Residue swaps in a minibinder for RecX

The starting design is a helical minibinder of 88 residues, and it has no well-defined position on its target, the regulatory protein RecX from Synergistota. All structures and binding outcomes described here come from computational prediction, and none has been measured.

Target sequence: MWRRPDAPDRPAAGDRAERFDRYLQVLFARGVWTRAQIVRKLTAKGASGDEAEALAGRWQQGGFIDDAAYALLFVDGHPGWGVRRLRDELRRRGVSEAVIGEALEELDEERAALSTAREWLESGVERRKVEDRLLRRGFSPSAVRRALAAFAGDDL

Starting design: MELSDEELLREAMRAVQEGTELLKEGPESISLSELIDIQQYLNNMKQEVKKEVGGDEEHKEERKSFKKLYISFFPVILKLFRKKVKKQ

Predicted starting complex, target first:
């Protein structure tokens, strides 16, 4: 059973956990966060490891920490990035490999590469430079080759 | 009561849609505690779908629809949470 976090206006004796909960409410008002990011921010504010994990667990149970949702929103927000870059950034943000894999499961990397390539080719970027940029954006060589094959010998 | 995988997915999608409609009617009609309860309920439904229907090839398109709907809802509830925290 989820218990509503209280947000007292001022500290009272024995309300250390309430102060951390108030801080978390501010964080959730500012954006979407991974569990690892929340634990790190709590530790930076003086929470012990056990305190940070317990607080993160409570808010996760409540649905305000959700690495799967975070990963899907992250992928959705970076349509010009390939699988390698998306995976690396999600890993750096503390999302587990299993959750990353689930988030990338429905990604059509070739279509994303095609869309990104079309934009650059239409703006006049040379084909070889488009290839290099796509590789730097983390698209696989096979996705890049297939995307660029759609424009072989043609102007968009 | 035993729900089929299809019935569970349908119920979960309805729950998210109803939560979204409730929040659209006005943030001033919902307290911070009610908002938290709604999110916890929807998160529980998401967990049930994952537990009972996750990985099943037969319901792949229905799971995609639910994931998309839930993801569209999640930022909305956080945005309203922000408004409630600022007022309190």
């Amino acid at each position: 059973m989820w218990r509503r976090p209280d947000a007292p206006d001022r500290p009272a004796a024995g309300d250390r956990a309430e102060r951390f909960d108030r801080y978390l409410q501010v964080l959730f008002a500012r954006g979407v966060w991974t569990r690892a990011q929340i634990v790190r921010k709590l530790t930076a504010k003086g929470a012990s490891g056990d305190e940070a994990e317990a607080l993160a667990g409570r808010w996760q149970q409540g649905g305000f920490i959700d690495d799967a949702a975070y990963a899907l929103l992250f992928v959705d927000g970076h349509p010009g990035w390939g699988v390698r870059r998306l995976r690396d950034e999600l890993r750096r943000r503390g999302v587990s490999e299993a959750v990353i894999g689930e988030a990338l499961e429905e990604l059509d990397e070739e279509r994303a590469a095609l869309s990104t390539a079309r934009e650059w080719l239409e703006s006049g970027v040379e084909r070889r430079k488009v290839e290099d940029r796509l590789l730097r954006r983390g698209f696989s060589p096979s996705a890049v080759r297939r995307a660029l094959a759609a424009f072989a010998g043609d102007d968009l | 009561m035993e729900l089929s995988d299809e019935e569970l997915l349908r119920e979960a999608m309805r729950a998210v849609q109803e939560g979204t409609e409730l929040l659209k009617e006005g943030p001033e009609s919902i307290s911070l505690s009610e908002l938290i309860d709604i999110q916890q309920y929807l998160n529980n439904m998401k967990q049930e779908v994952k537990k009972e229907v996750g990985g099943d090839e037969e319901h792949k398109e229905e799971r995609k629809s639910f994931k998309k709907l839930y993801i569209s809802f999640f930022p909305v509830i956080l945005k309203l949470f922000r408004k409630k925290v600022k007022k309190q």

Each trial makes one or more swaps in the binder and is compared with the current lead, the best design up to that point. The starting design holds that role first.

1. What does Asn43→Arg do in the binder's second helix, where the asparagine has no known partner? It is predicted to impair binding, and the starting design stays. Arginine brings length and a positive charge, but the binder still cannot be placed reliably, so no contact accounts for the loss.

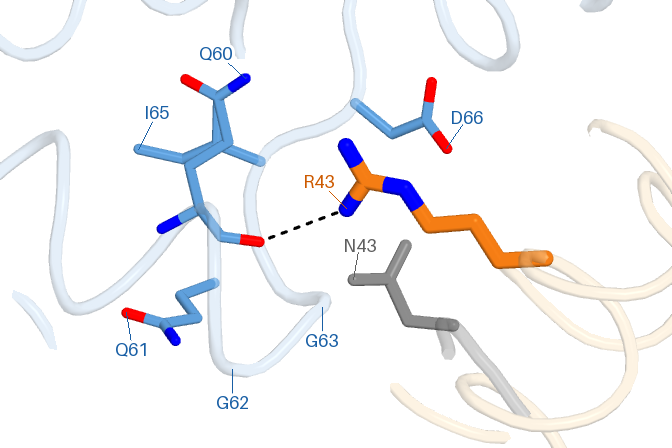
Asn43→Arg near target Gln61, Gly63 and Asp66, with the old side chain in gray, the new one in orange and target residues in blue. Dashes in these pictures mark polar contacts in a single prediction; the description keeps to bonds found in a majority of the models.

2. How does Leu32→Met/Ile71→Gln fare, changing an aliphatic residue in each of the second and third helices? The calculation disfavors it, and it is dropped. The binder's position is uncertain before and after. Making position 71 polar may remove useful hydrophobic surface, although the methionine could equally be responsible.

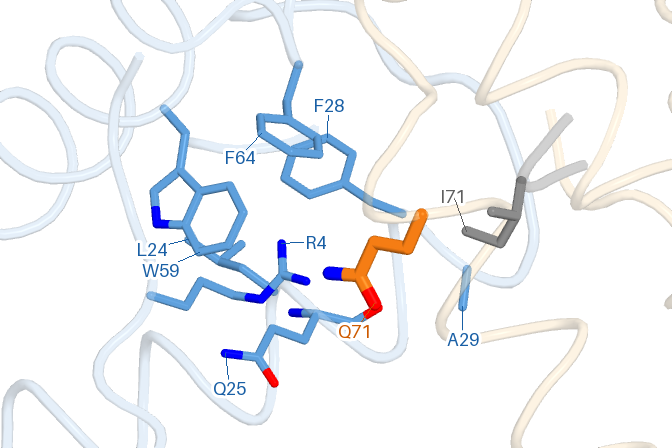
Ile71→Gln with target Gln25, Phe28, Trp59 and Phe64, the old binder overlaid on the new pose.

3. What follows from Lys64→Tyr/Val85→Ile, at two third-helix sites with no established contacts? The variant is predicted to bind more weakly and is set aside. One swap trades a charge for a ring and the other adds a methylene group, but without a dependable model of the complex the result is unexplained.

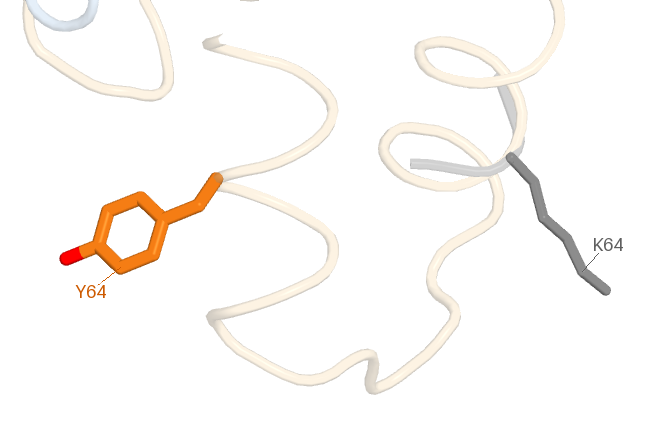
Lys64→Tyr, with the old binder overlaid on the new pose and no target residue close enough to draw.

4. What is the effect of Lys46→Glu/Val85→Gln, again at residues whose partners are unknown? The predicted effect is negative, so neither is kept. The pair reverses a charge on the second helix and makes a hydrophobic site on the third polar. The binder remains unplaced, and the two effects cannot be separated.

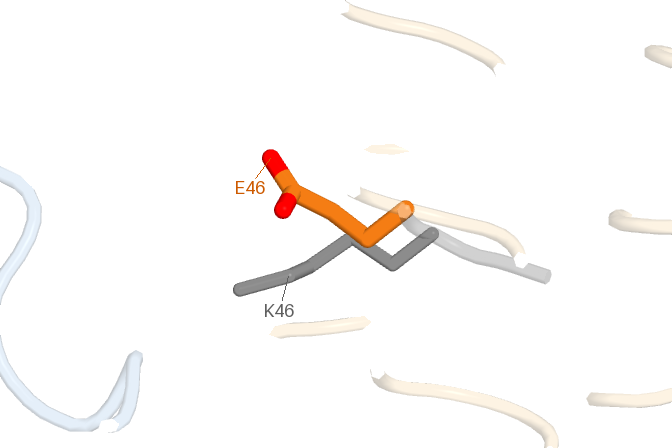
Lys46→Glu, with the old binder superimposed on the new pose and no target residue within drawing range.

5. How does the design respond to Gln39→Ile, at a second-helix site with no assigned contact? This swap is predicted to impair binding and is discarded. Isoleucine is branched close to the backbone and lacks glutamine's hydrogen-bonding amide. Either difference might matter, but the placement is too uncertain to say.

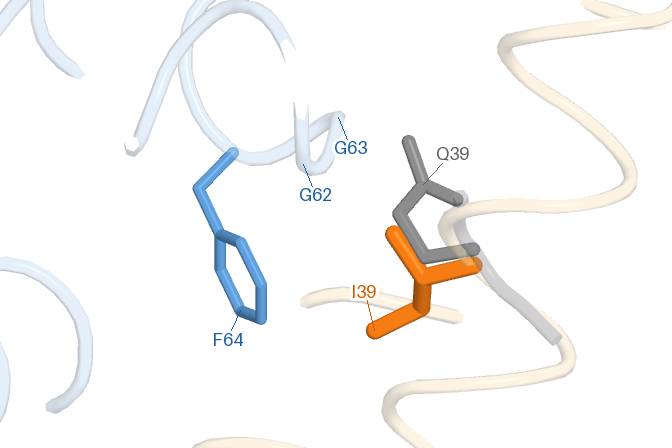
Gln39→Ile beside target Gly62, Gly63 and Phe64.

6. What about Leu32→His/Gln39→Arg/Ile71→Val, three more swaps in the unplaced binder? The combination is disfavored by the calculation, and the lead is unchanged. No trustworthy interface appears. Both trials that alter binder Leu32 and Ile71 have lost ground, though neither tests either residue alone.

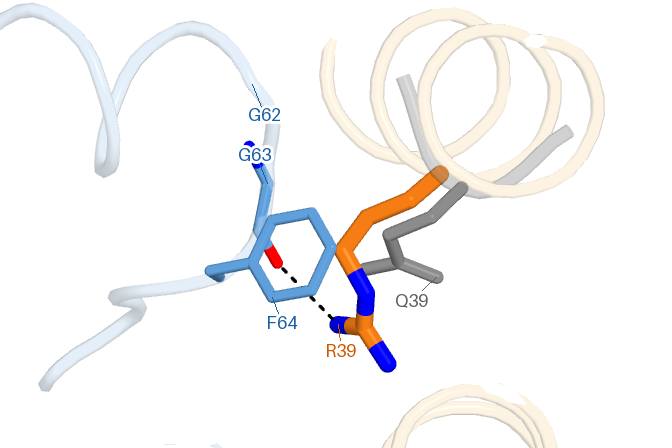
Gln39→Arg beside target Gly62, Gly63 and Phe64.

7. What happens with Ile36→Phe/Val85→Ala, which enlarges one hydrophobic side chain and trims another, neither with a known partner? This design is predicted to bind more weakly and goes no further. Its orientation is unresolved too, so there are no contacts to show whether the ring or the lost bulk is at fault.

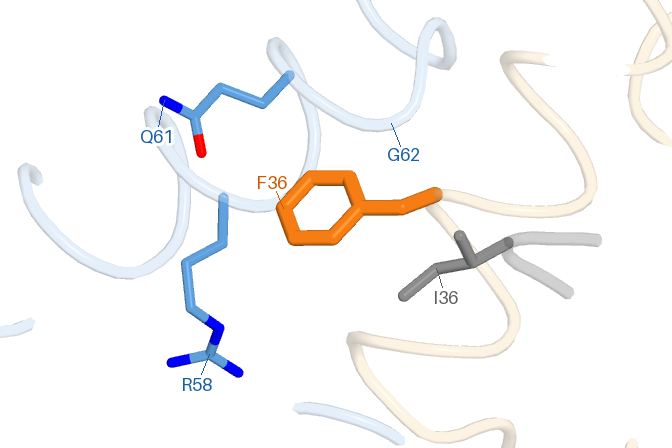
Ile36→Phe near target Arg58, Gln61 and Gly62, the old binder overlaid on the new pose.

8. How does Tyr70→Leu compare, replacing a third-helix ring that has no established contact? The predicted effect is negative, and the tyrosine stays. The binder again finds no reliable seat. The ring could be supporting the binder's own fold, but that is conjecture.

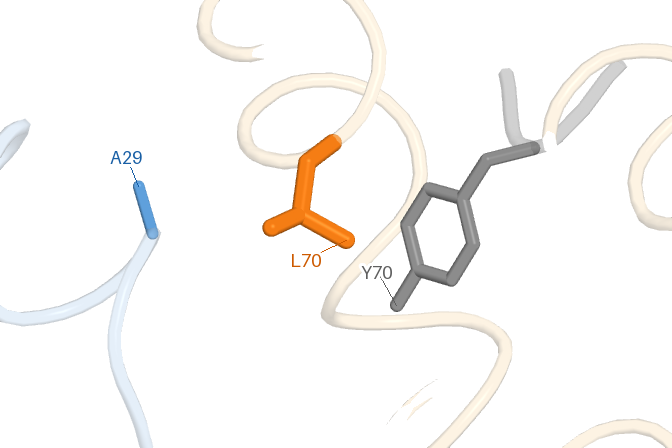
Tyr70→Leu near target Ala29, the old binder superimposed on the new pose.

9. What comes of Ser33→Gln, which lengthens a polar residue of unknown role in the second helix? Predicted binding is essentially unchanged, and the starting design remains the current lead. The glutamine forms no lasting contact with the target, which fits a site with little influence on the interface.

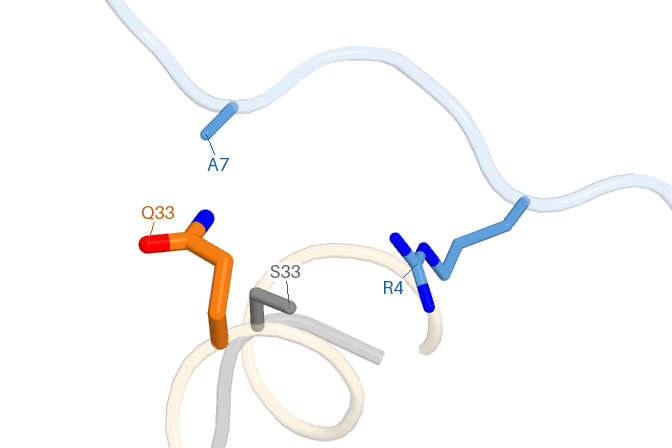
Ser33→Gln with target Arg4 and Ala7.

10. What does Ile36→Tyr/Gln39→Asn/Gln40→Lys do to a cluster of second-helix residues with no defined partners? It is predicted to impair binding, and none of the three is retained. The complex remains ill defined, so the loss cannot be traced to the ring, the shorter amide or the added charge.

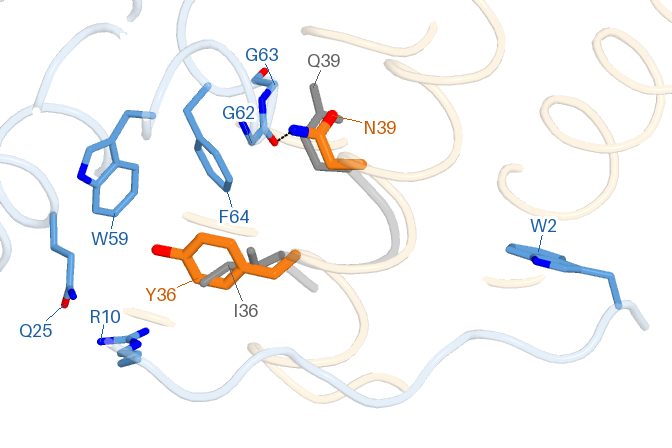
Gln39→Asn and Ile36→Tyr with target Gln25, Trp59, Gly63 and Phe64.

11. What is the result of Arg82→Lys, which keeps the charge at a site of unknown contacts late in the third helix? It is predicted to improve binding and becomes the current lead. The binder now has a defined position, with its Lys82 resting against target Ala29. Lysine's slimmer tip may fit this helical surface more easily than arginine's broad guanidinium group, though so small a contact hardly explains the whole change.

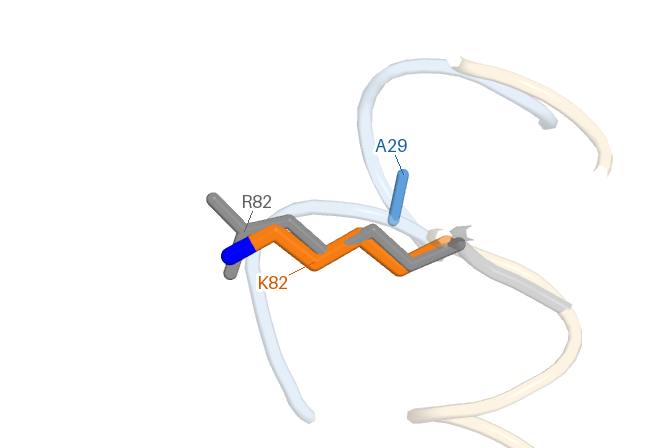
Arg82→Lys next to target Ala29.

12. How does Lys51→Ala/Arg63→Tyr perform, given that neither old residue touches the target consistently? The calculation favors it, and both swaps carry forward. The new residues also stay clear of the target, and binder Ile71 loses its contact with target Leu73, so the contacts do not explain the gain. An indirect effect on the binder's helices is possible.

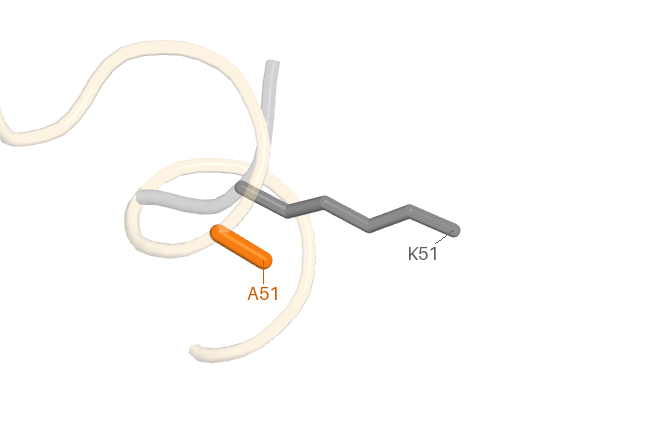
Lys51→Ala, with no target residue near enough to be shown.

13. What does Glu34→Met/Lys64→Thr/Val85→Leu achieve? In the current lead, Glu34 has no regular partner, Lys64 lies against target Glu106 and forms a salt bridge with it, and Val85 grazes target Gln25. Predicted binding stays about level, so the swaps are not adopted. Met34 remains out of contact, Thr64 touches Glu106 without the salt bridge, and Leu85 meets Gln25 more fully. Target Leu73 regains binder Ile71 but loses binder Pro75. These gains and losses may simply cancel.

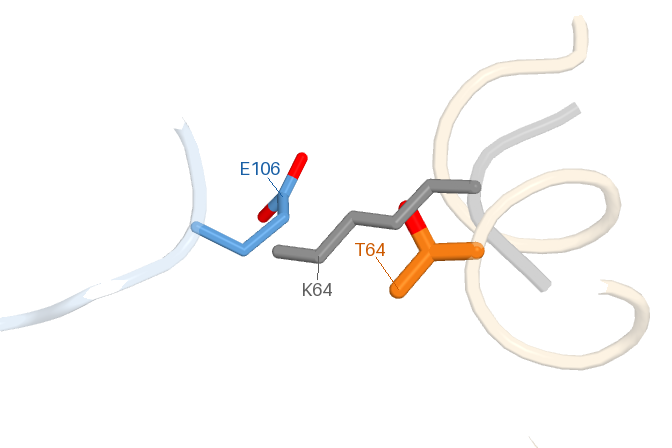
Lys64→Thr next to target Glu106.

14. What happens with Asn43→Tyr, where the asparagine hydrogen-bonds to the backbone of target Gln61 and touches target Gly63? The variant is predicted to bind more tightly and takes over as the current lead. Tyr43 gives up that hydrogen bond but spreads across target Gln61, Gly63 and Asp66. Binder Lys67 also gains contact with target Leu72 and a salt bridge to target Glu106, while binder Ile71 returns to target Leu73. A flat ring probably suits the backbone that a glycine leaves exposed. Size alone seems insufficient, since arginine was disfavored here in trial 1, albeit in the unplaced starting design.

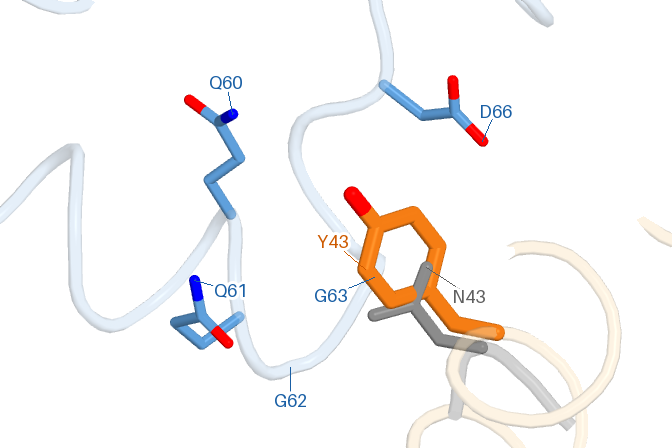
Asn43→Tyr with target Gln61, Gly63 and Asp66.

15. How does Ile36→Tyr/Gln39→Met/Ile77→Phe/Leu78→Met fare? Beforehand, Ile36 touches target Phe64, and Gln39 lies along target Gly63 and Phe64, hydrogen-bonding to the glycine's backbone. Ile77 has no steady partner, and Leu78 meets target Val32. The predicted effect is positive, and all four swaps are kept. Tyr36 hydrogen-bonds to target Gln25 and contacts Trp59 and Phe64. Met39 covers the same residues as the glutamine without its hydrogen bond, Phe77 reaches target Phe64, and Met78 only brushes target Phe28. Elsewhere, binder Val85 meets target Ala29, and target Gln25 gains a hydrogen bond from binder Gln88 while losing contact with binder Phe81. Fuller burial of target Phe64 is a plausible cause, but no single swap can be credited. Tyr36 was also in the disfavored trial 10, so its value may depend on its neighbors or on an already seated binder.

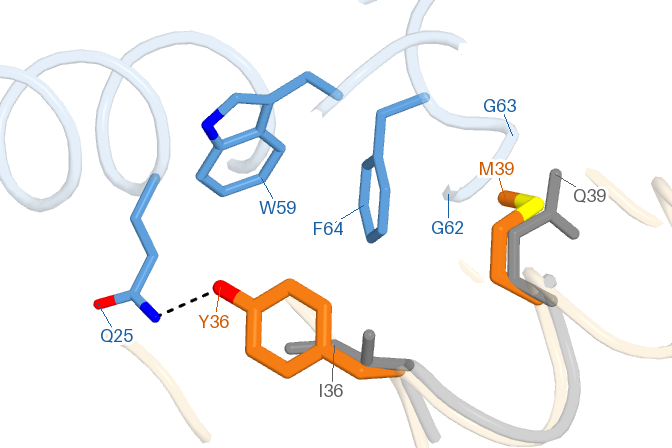
Gln39→Met and Ile36→Tyr with target Gln25, Trp59, Gly63 and Phe64.

16. What follows from Lys64→Phe/Phe74→Val/Pro75→Val in the third helix? At this stage Lys64 touches target Glu106, Phe74 rests on target Ala69 and Leu73, and Pro75 makes no consistent contact. The set is predicted to improve binding and becomes the current lead. Binder Phe64 still lies against Glu106, while Val74 skims target Val32 and Leu73, and Val75 skims Leu73. Binder Lys60 gains contact with target Glu105, and binder Lys68 forms a salt bridge with target Asp76, as Lys67 loses its bridge to Glu106. Removing a proline may make the helix more regular, and shrinking residue 74 may let it settle differently, but neither idea is tested separately.

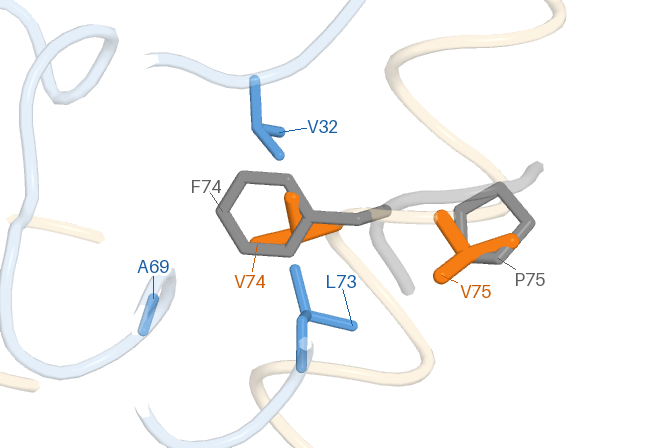
Phe74→Val and Pro75→Val with target Val32, Ala69 and Leu73.

17. What does Tyr43→Asn/Glu61→Leu/Phe81→Lys do? In the current lead, Tyr43 covers target Gln61, Gly63 and Asp66, Glu61 has no regular partner, and Phe81 sits among target Gln25, Phe28, Ala29 and Phe64. The variant is predicted to bind far more weakly and is rejected. The binder no longer has a reliable position at all. Lysine puts a charge where a ring filled a largely hydrophobic site, probably at considerable cost. However, asparagine also undoes the gain of trial 14, and the leucine's share is unknown.

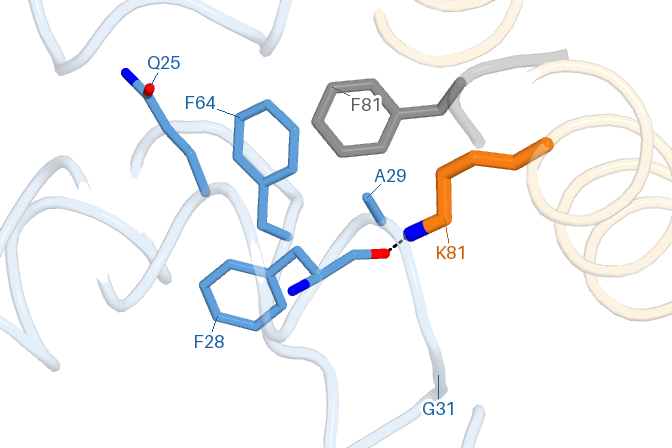
Phe81→Lys with target Gln25, Phe28, Ala29 and Phe64.

The best design overall is that of trial 16, which accumulates the swaps of trials 11, 12, 14, 15 and 16. It is predicted to bind far more tightly than the starting design, through a confidently modelled interface.

Final design: MELSDEELLREAMRAVQEGTELLKEGPESISLSELYDIMQYLYNMKQEVKAEVGGDEEHKEEYFSFKKLYISFVVVFMKLFKKKVKKQ

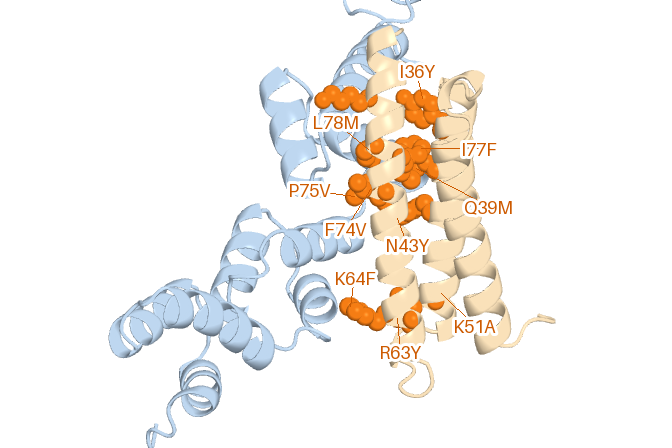
The final complex, with the target in pale blue, the binder in pale orange and side chains that differ from the start as orange spheres.

The predictions favor a binder that surrounds target Phe64 with aromatic and flexible hydrophobic side chains, here Tyr36, Met39, Phe77 and Phe81. Binder Phe81 also covers target Gln25, Phe28 and Ala29, and binder Tyr36 and Gln88 give Gln25 hydrogen-bonding partners. The clearest individual preferences, each from a single swap, are tyrosine at binder position 43, over target Gly63, and lysine rather than arginine at position 82, beside target Ala29.

Aliphatic side chains extend the modelled interface, with binder Ile71 against target Ala69, Leu72 and Leu73, binder Met78 against Val32, and binder Val85 against Gln25 and Ala29. Binder Lys46, Lys60 and Lys68 pair with the target's acidic Asp66, Glu106 and Asp76, respectively, although none of these bridges is tested alone.

The calculations argue most strongly against giving up the rings at binder positions 43 and 81 together. With less certainty, because the swaps were grouped or made before the binder had a defined position, they also disfavor proline at 75 alongside phenylalanine at 74, arginine at 43, isoleucine at 39, leucine at 70, an acid at 46 and a polar residue at 71.